The target was a DUF3253 domain-containing protein from Betaproteobacteria, possibly a single domain of it, with the sequence: MDKQLVIAVAAQIRDYLSRRPHASDTAEGIHQWWICWDTTPEAISVTIAALEHLESKDLIAQWKSGNRMIWRRSVTRQSNGPALPDRMKTMGEI

The starting design was a 90-residue helical minibinder: MSLFELIDLFSNSDIREILKKAGNYNKIDKDEFVDLVLEILEENGIKISKEELRIFFKEFVRLIKKNKGVKNPEEAIDKFRETLEEYRSQ

The site centred on a target loop running from Arg20 to Thr26, flanked by helices bearing Tyr16, Trp33 and Trp34 and by strands and a connecting loop spanning Ser65 to Arg72. All structures and outcomes described here were computed, not measured.

In the starting design, Asn12, Ser13 and Arg16 of binder helix 2 engaged target Ser24 and Asp25, while binder Asp14 paired with target Arg68. Helices 1 and 3 met the strand region, and helix 5 reached target Tyr16, Arg20, His22 and Trp33. Each variant was made from, and compared with, the best binder so far, termed the template.

Introducing Asp8 to Tyr, Ser11 to Tyr and Glu85 to Asn into the binder greatly decreased its predicted affinity. Asp8 had formed a salt bridge with target Arg72, Glu85 had rested against target His22, and Ser11 had grazed the central loop. The variant could not be placed reliably, so lost charge and crowding at position 11 were only possible causes.

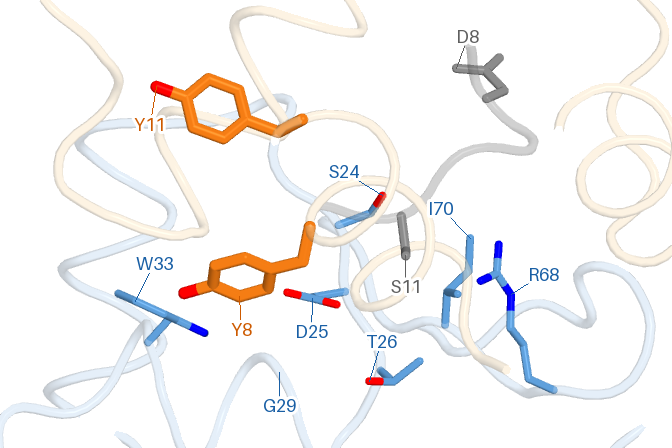
Asp8 to Tyr and Ser11 to Tyr on the template's pose near target Ser24, Asp25 and Arg68, with old side chains gray, new ones orange and target residues blue. These views use one predicted model apiece and draw its polar contacts as dashes; the discussion ignores those that don't recur across predictions.

In the variant carrying Asp14 to Pro and Asp78 to His, modelled binding was far weaker than in the template. The aspartates had formed salt bridges with target Arg68 and Arg20, respectively. No dependable complex emerged, plausibly because both charges were removed and proline can distort a helix.

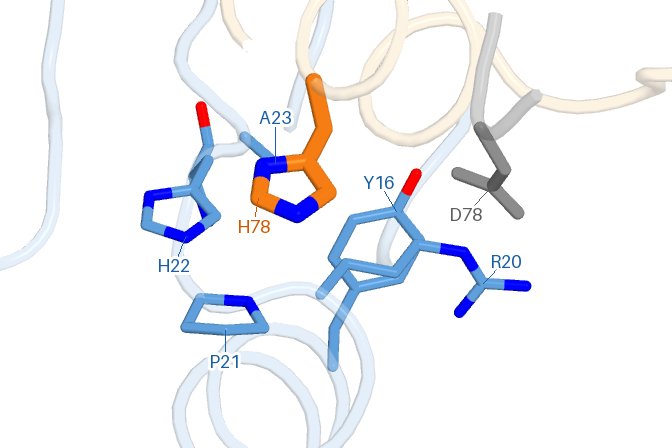
Asp78 to His, overlaid on the template's pose beside target Tyr16, Arg20 and His22.

When Asp8 to Ala, Asn12 to Thr, Arg16 to Asp and Glu74 to Arg were introduced, predicted binding declined steeply and the binder's position became uncertain. Binder Arg16 had paired with target Asp25, so an aspartate there may have turned attraction into repulsion. The side chains that bonded to target Arg72 and Tyr16 were also replaced, leaving no single mutation to blame.

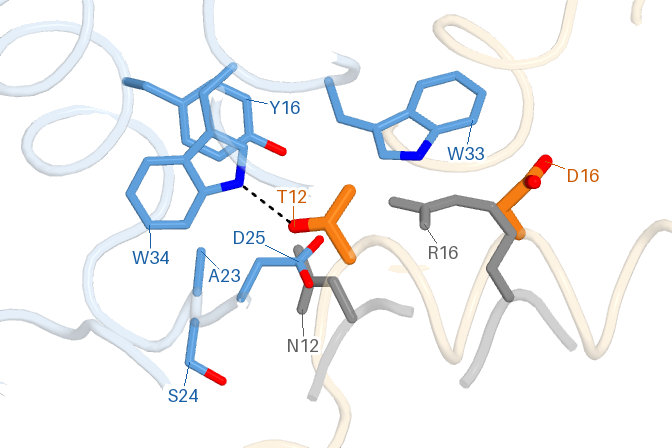
Asn12 to Thr and Arg16 to Asp, with target Ser24, Asp25 and Trp33.

For Ser11 to Thr, Asn12 to His and Arg81 to Leu, the computed consequence was improved binding. In the loop before helix 2, Thr11 packed against target Ser24, Asp25 and Ile70, which serine had only brushed. His12 kept the backbone hydrogen bond to target Ser24, added a hydrogen bond to target Tyr16, and lay against that tyrosine and target Arg20 and Ala23. Leu81 exchanged a hydrogen bond to target Ser24 for packing against target Arg20.

The binder shifted, losing the backbone hydrogen bonds of its Leu9 and Phe10 and bringing its Arg16 near the like charge of target Arg20, while its Glu85 gained contact with target Arg20 and Pro21. Closer packing by the added methyl group and imidazole ring may have outweighed these costs, although no mutation was tested alone. This variant became the template.

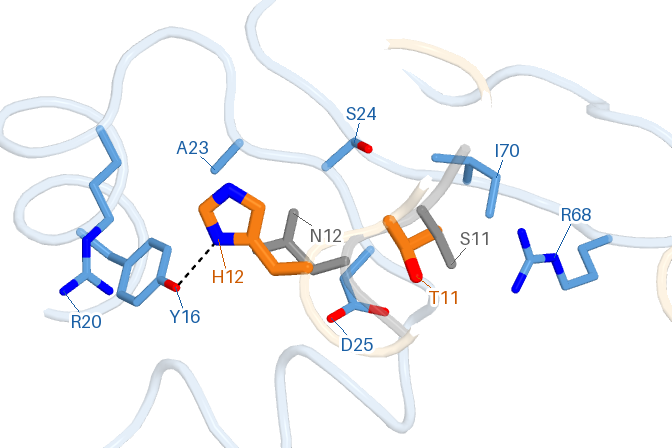
Asn12 to His and Ser11 to Thr, with target Tyr16, Arg20, Ser24, Asp25 and Ile70.

Engineered into the new template, Asp8 to Asn, Glu74 to Asp, Glu85 to Asp and Arg88 to Met roughly preserved predicted binding. The shorter Asp85 still lay along target Arg20 to His22, with less hydrogen bonding, and Asp74 made no steady contact. Asn8 gained a hydrogen bond to target Arg72, as did binder Met88 and Ser89 to target His22, but binder Asp78 and Leu81 lost their hold on target Arg20. Gains and losses apparently cancelled, and the template was retained.

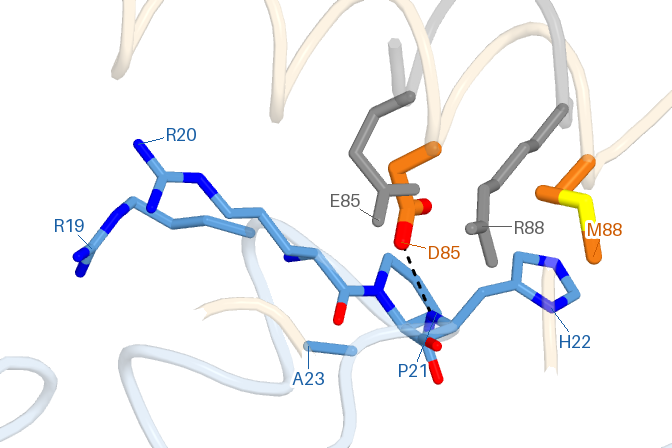
Glu85 to Asp and Arg88 to Met, with target Arg20, Pro21 and His22.

The prediction for Ile28 to Leu with Glu74 to Gln was stronger binding. Loop position 28 made no steady target contact in either form, position 74 only skimmed target Trp33 before and after, and binder Asp78 lost its salt bridge to target Arg20. The contacts did not explain the gain. Both mutations were carried forward.

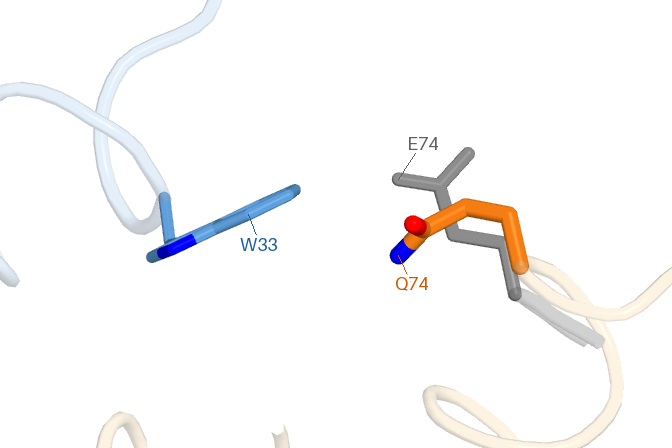
Glu74 to Gln, with target Trp33.

Introducing Ser13 to Ala, Arg16 to His and Arg88 to Ile sharply lowered predicted affinity and left no trustworthy pose. Ser13 had held target Asp25 through both backbone and side chain, and alanine lacks the hydroxyl that suits a carboxylate partner. The arginines had lain against target Trp33 and His22, which shorter residues might not reach.

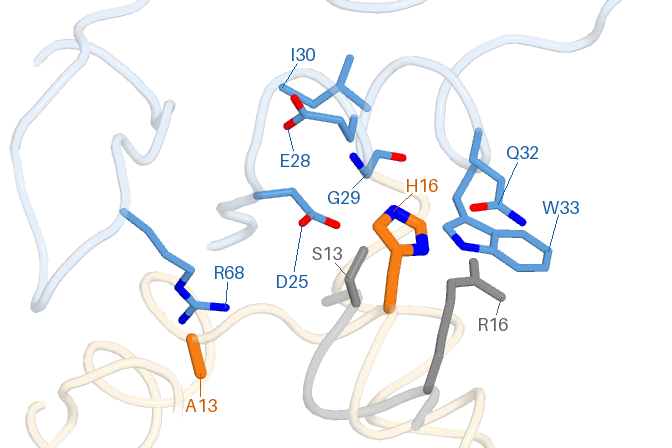
Ser13 to Ala and Arg16 to His, overlaid on the template's pose near target Asp25 and Trp33.

In the variant with Leu81 to Met and Glu82 to Lys, computed binding was much weaker. Both helix 5 positions had lightly touched target Arg20, and neither new residue made steady contact. Binder Glu85 lost its packing against target Pro21 and a hydrogen bond to target His22, and binder Glu43 lost its bond to target Asn67. Repulsion between the lysine and target Arg20 may have unsettled the helix.

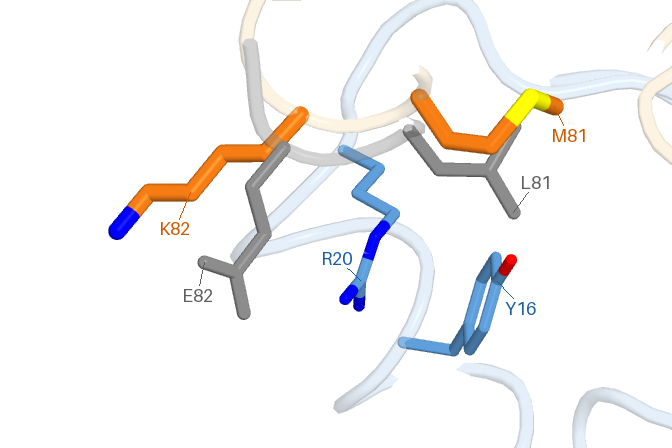
Leu81 to Met and Glu82 to Lys, with target Tyr16 and Arg20.

When Thr11 to Asn and Gln74 to Trp were introduced, modelled binding declined severely, with no reliable docking. Thr11 had fitted against target Ser24 and Asp25, a fit that the more polar asparagine might not reproduce. Alternatively, the bulky Trp74 may have crowded target Trp33.

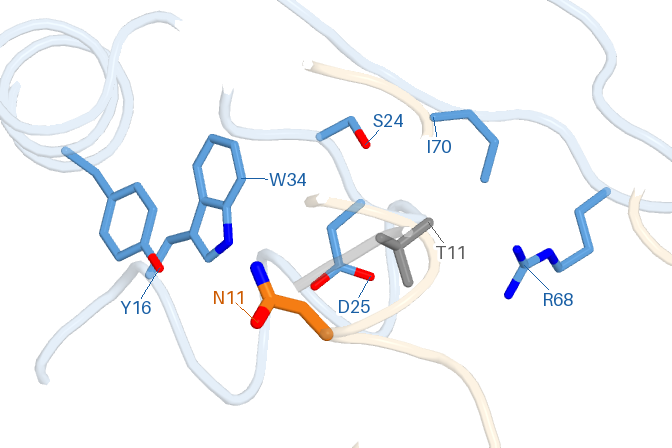
Thr11 to Asn, overlaid on the template's pose near target Ser24, Asp25 and Ile70.

For Asp14 to Ser, Arg16 to Gln and Leu81 to Arg, the predicted result was far worse binding. The mutations removed the acid that paired with target Arg68, shortened the side chain lying on target Trp33 and put a positive charge near target Arg20. Without a credible complex, these effects could not be separated.

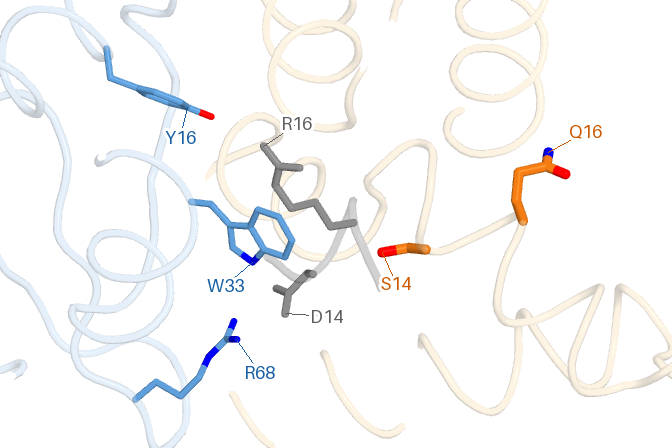
Asp14 to Ser and Arg16 to Gln, overlaid on the template's pose near target Tyr16, Trp33 and Arg68.

Engineered into the template, Asp14 to Glu, Leu81 to Thr and Glu82 to Arg greatly loosened predicted binding, and the pose was unresolved. Glu14 kept the charge needed for target Arg68 but changed its reach. Arg82, like the earlier lysine, reversed a charge near target Arg20, although Leu81 had been replaced on both occasions.

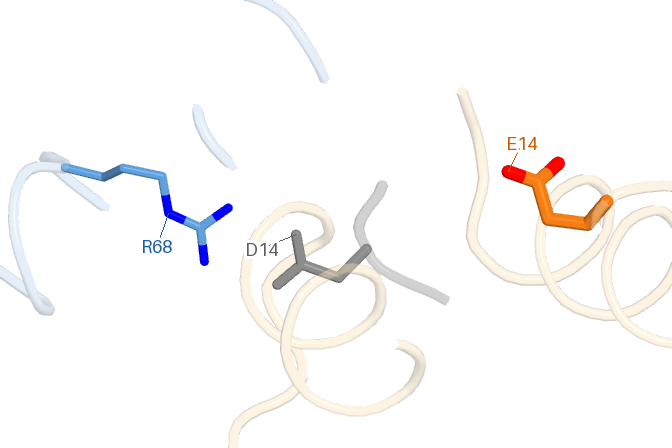
Asp14 to Glu, overlaid on the template's pose beside target Arg68.

Together, His12 to Leu, Ser13 to Thr, Leu81 to Glu and Glu85 to Asp were expected to weaken binding greatly, and gave no convincing arrangement. Leucine could not supply the histidine's hydrogen bond to target Tyr16, and threonine added a branch beside target Asp25. Since Asp85 had been tolerated in an earlier combination, the other mutations were likelier causes.

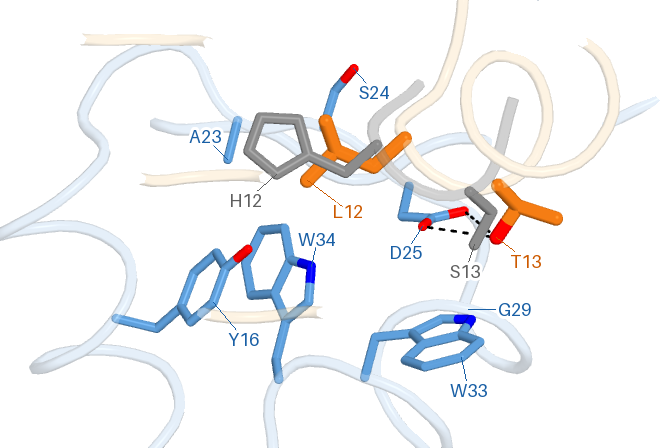
His12 to Leu and Ser13 to Thr, with target Tyr16, Ser24 and Asp25.

Introducing Gly45 to Gln and Glu85 to Lys decreased computed affinity drastically, leaving the new contacts unknown. Glu85 had stretched along target Arg20, Pro21 and His22, bonding to the histidine's backbone and side chain, a setting that probably suited an acid better than lysine. Gly45, in a loop near target Gly66 and Asn67, may also have allowed a backbone shape difficult for glutamine.

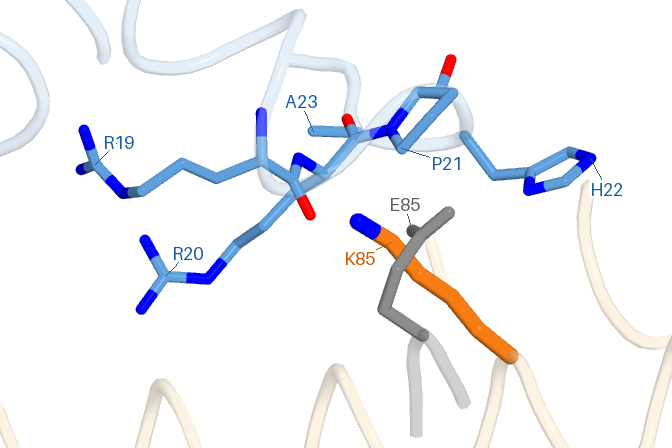
Glu85 to Lys, overlaid on the template's pose near target Arg20, Pro21 and His22.

In the variant combining Ser13 to Tyr, Glu85 to Ile and Arg88 to Ser, predicted binding was far weaker and no pose could be trusted. Tyrosine was perhaps too large for the serine's place against target Asp25. Ile85 lacked a hydrogen-bonding side chain for target His22, and Ser88 offered that ring less surface than arginine had.

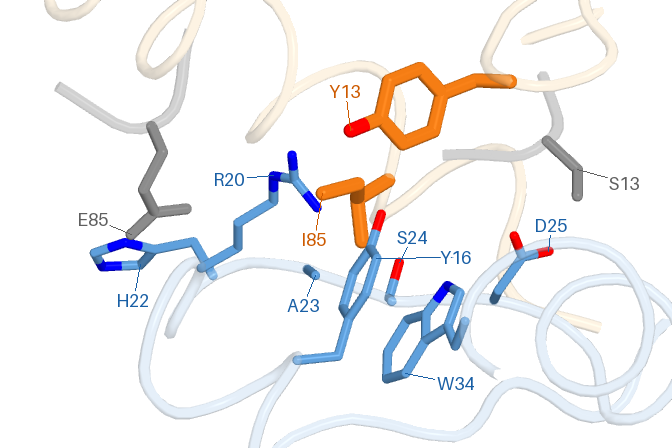
Glu85 to Ile and Ser13 to Tyr, overlaid on the template's pose near target Arg20, His22 and Asp25.

When Leu9 to Tyr, Gln74 to Ala, Leu81 to Gln and Glu85 to Ser were introduced, modelled binding fell steeply, with no well-defined complex. The first three positions had made only glancing contacts, so loss of the Glu85 carboxylate from the target's central loop was the simplest inference, though not the only one.

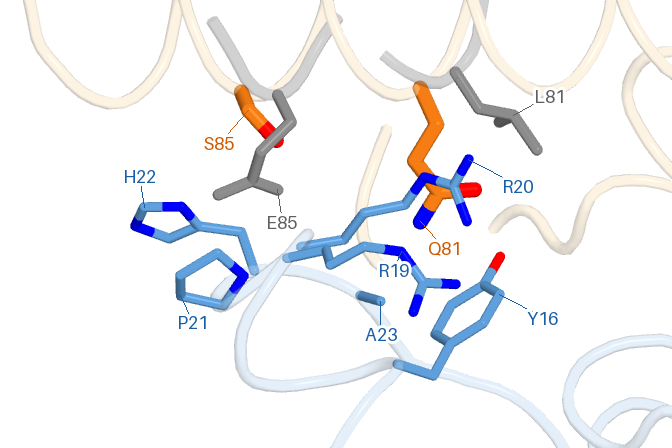
Glu85 to Ser and Leu81 to Gln, overlaid on the template's pose near target Tyr16, Arg20 and His22.

For Glu39 to Phe, Glu43 to Lys and Ile48 to Val, predicted binding held about steady. Positions 39 and 48 had no lasting target contact before or after. Lys43, in helix 3, kept the backbone hydrogen bond to target Asn67, which presumably explained why a charge reversal was tolerated there. These mutations were not adopted.

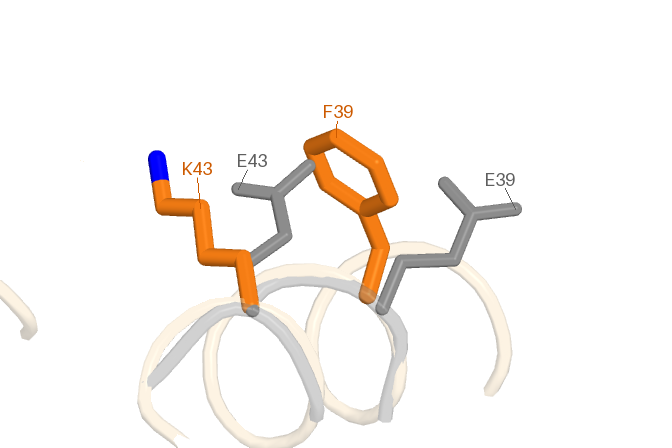
Glu43 to Lys and Glu39 to Phe, with no target residue near enough to be drawn.

Engineered into the template, His12 to Gln and Gly69 to Lys loosened computed binding considerably. Gln12 retained the bonds to target Tyr16 and Ser24 and added one to target Trp34, but no longer packed against target Arg20 and Ala23. Lys69, in a loop, made no steady contact. Elsewhere, gains that included a salt bridge from binder Arg16 to target Asp25 came with loss of the backbone bonds to target Asn67 and of binder Glu85's packing against target Arg20. The histidine ring may have mattered more than extra polar contacts, although replacing the glycine could also have contributed.

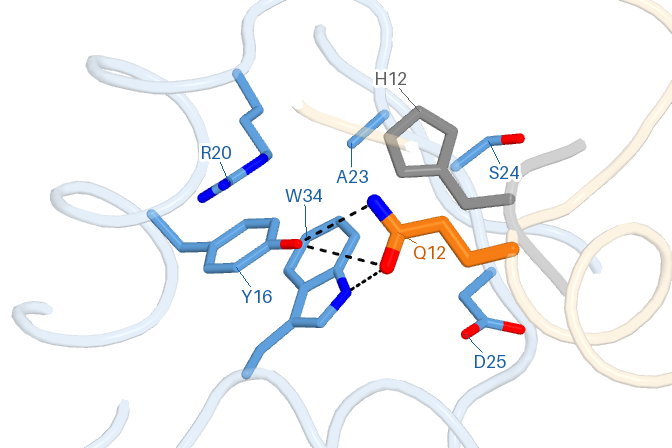
His12 to Gln, with the template laid onto the variant's pose near target Tyr16, Arg20, Ala23 and Trp34.

The prediction for Leu38 to Phe, Ile64 to Tyr, Glu82 to Asp and Tyr87 to Phe was stronger binding. Asp82 formed a salt bridge with target Arg20, which the longer glutamate had scarcely touched. Binder Asp78 regained its salt bridge to that arginine and added a backbone hydrogen bond, and binder Ser89 bonded to target His22. Two acids one helical turn apart seemed well placed to share the guanidinium group. The three aromatic replacements made no steady target contact but may have adjusted the binder's own packing, so Asp82 could not take sole credit. All four mutations entered the template.

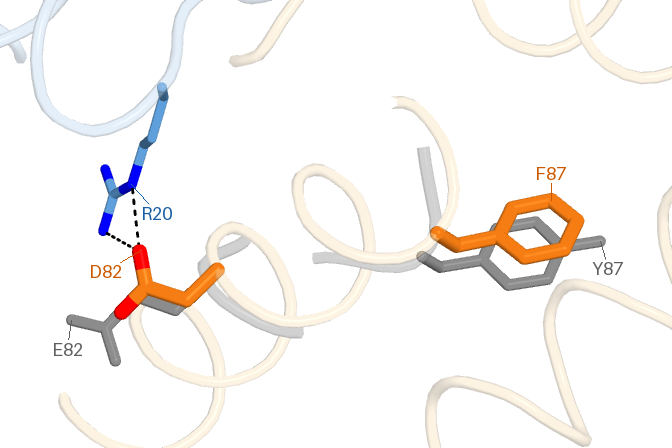
Glu82 to Asp and Tyr87 to Phe, with target Arg20.

Introducing Pro73 to Leu and Lys79 to Arg greatly decreased predicted affinity, and the binder could no longer be placed with confidence. Neither helix 5 residue had made steady target contact in the template, so the contacts offered no explanation. The proline may have helped to set the start of that helix.

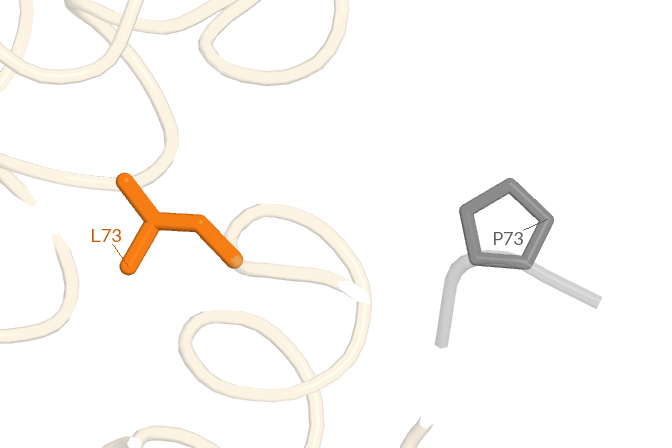
Pro73 to Leu, overlaid on the template's pose, with no target residue near enough to be drawn.

The best design therefore carried Ser11 to Thr, Asn12 to His, Ile28 to Leu, Leu38 to Phe, Ile64 to Tyr, Glu74 to Gln, Arg81 to Leu, Glu82 to Asp and Tyr87 to Phe. It was predicted to bind far better than the starting design, through a confidently modelled interface. Its sequence was: MSLFELIDLFTHSDIREILKKAGNYNKLDKDEFVDLVFEILEENGIKISKEELRIFFKEFVRLYKKNKGVKNPQEAIDKFLDTLEEFRSQ

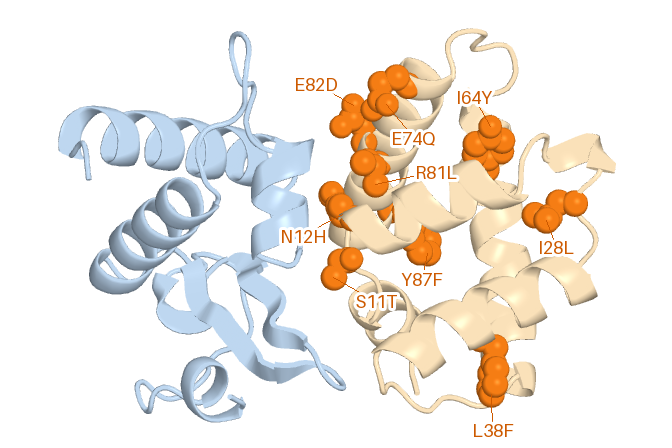
The final complex, with the target pale blue, the binder pale orange and the side chains that differ from the start as orange spheres.

Overall, the predictions favored a binder that held the target's central loop with two groups of residues. The first, around the start of helix 2, comprised a compact threonine at 11 against target Ser24 and Asp25, a histidine at 12 that both packed and hydrogen-bonded at target Tyr16, a small hydroxyl at 13 for target Asp25, an aspartate at 14 for target Arg68 and a long arginine at 16 over target Trp33. The second, on helix 5, comprised aspartates at 78 and 82 and a leucine at 81 around target Arg20, an acid at 85 along target Arg20 to His22, and Arg88 and Ser89 against that histidine. Binder positions 43 and 44 added backbone bonds to target Asn67, with either charge tolerated at 43.

The predictions disfavored variants with positive charge at 81, 82 or 85, bulky rings at 11 or 13, or replacements of binder His12, Asp14 or Arg16, and suggested caution with the binder's loop glycines and Pro73. Because every variant combined several mutations, these preferences remained inferences about individual positions.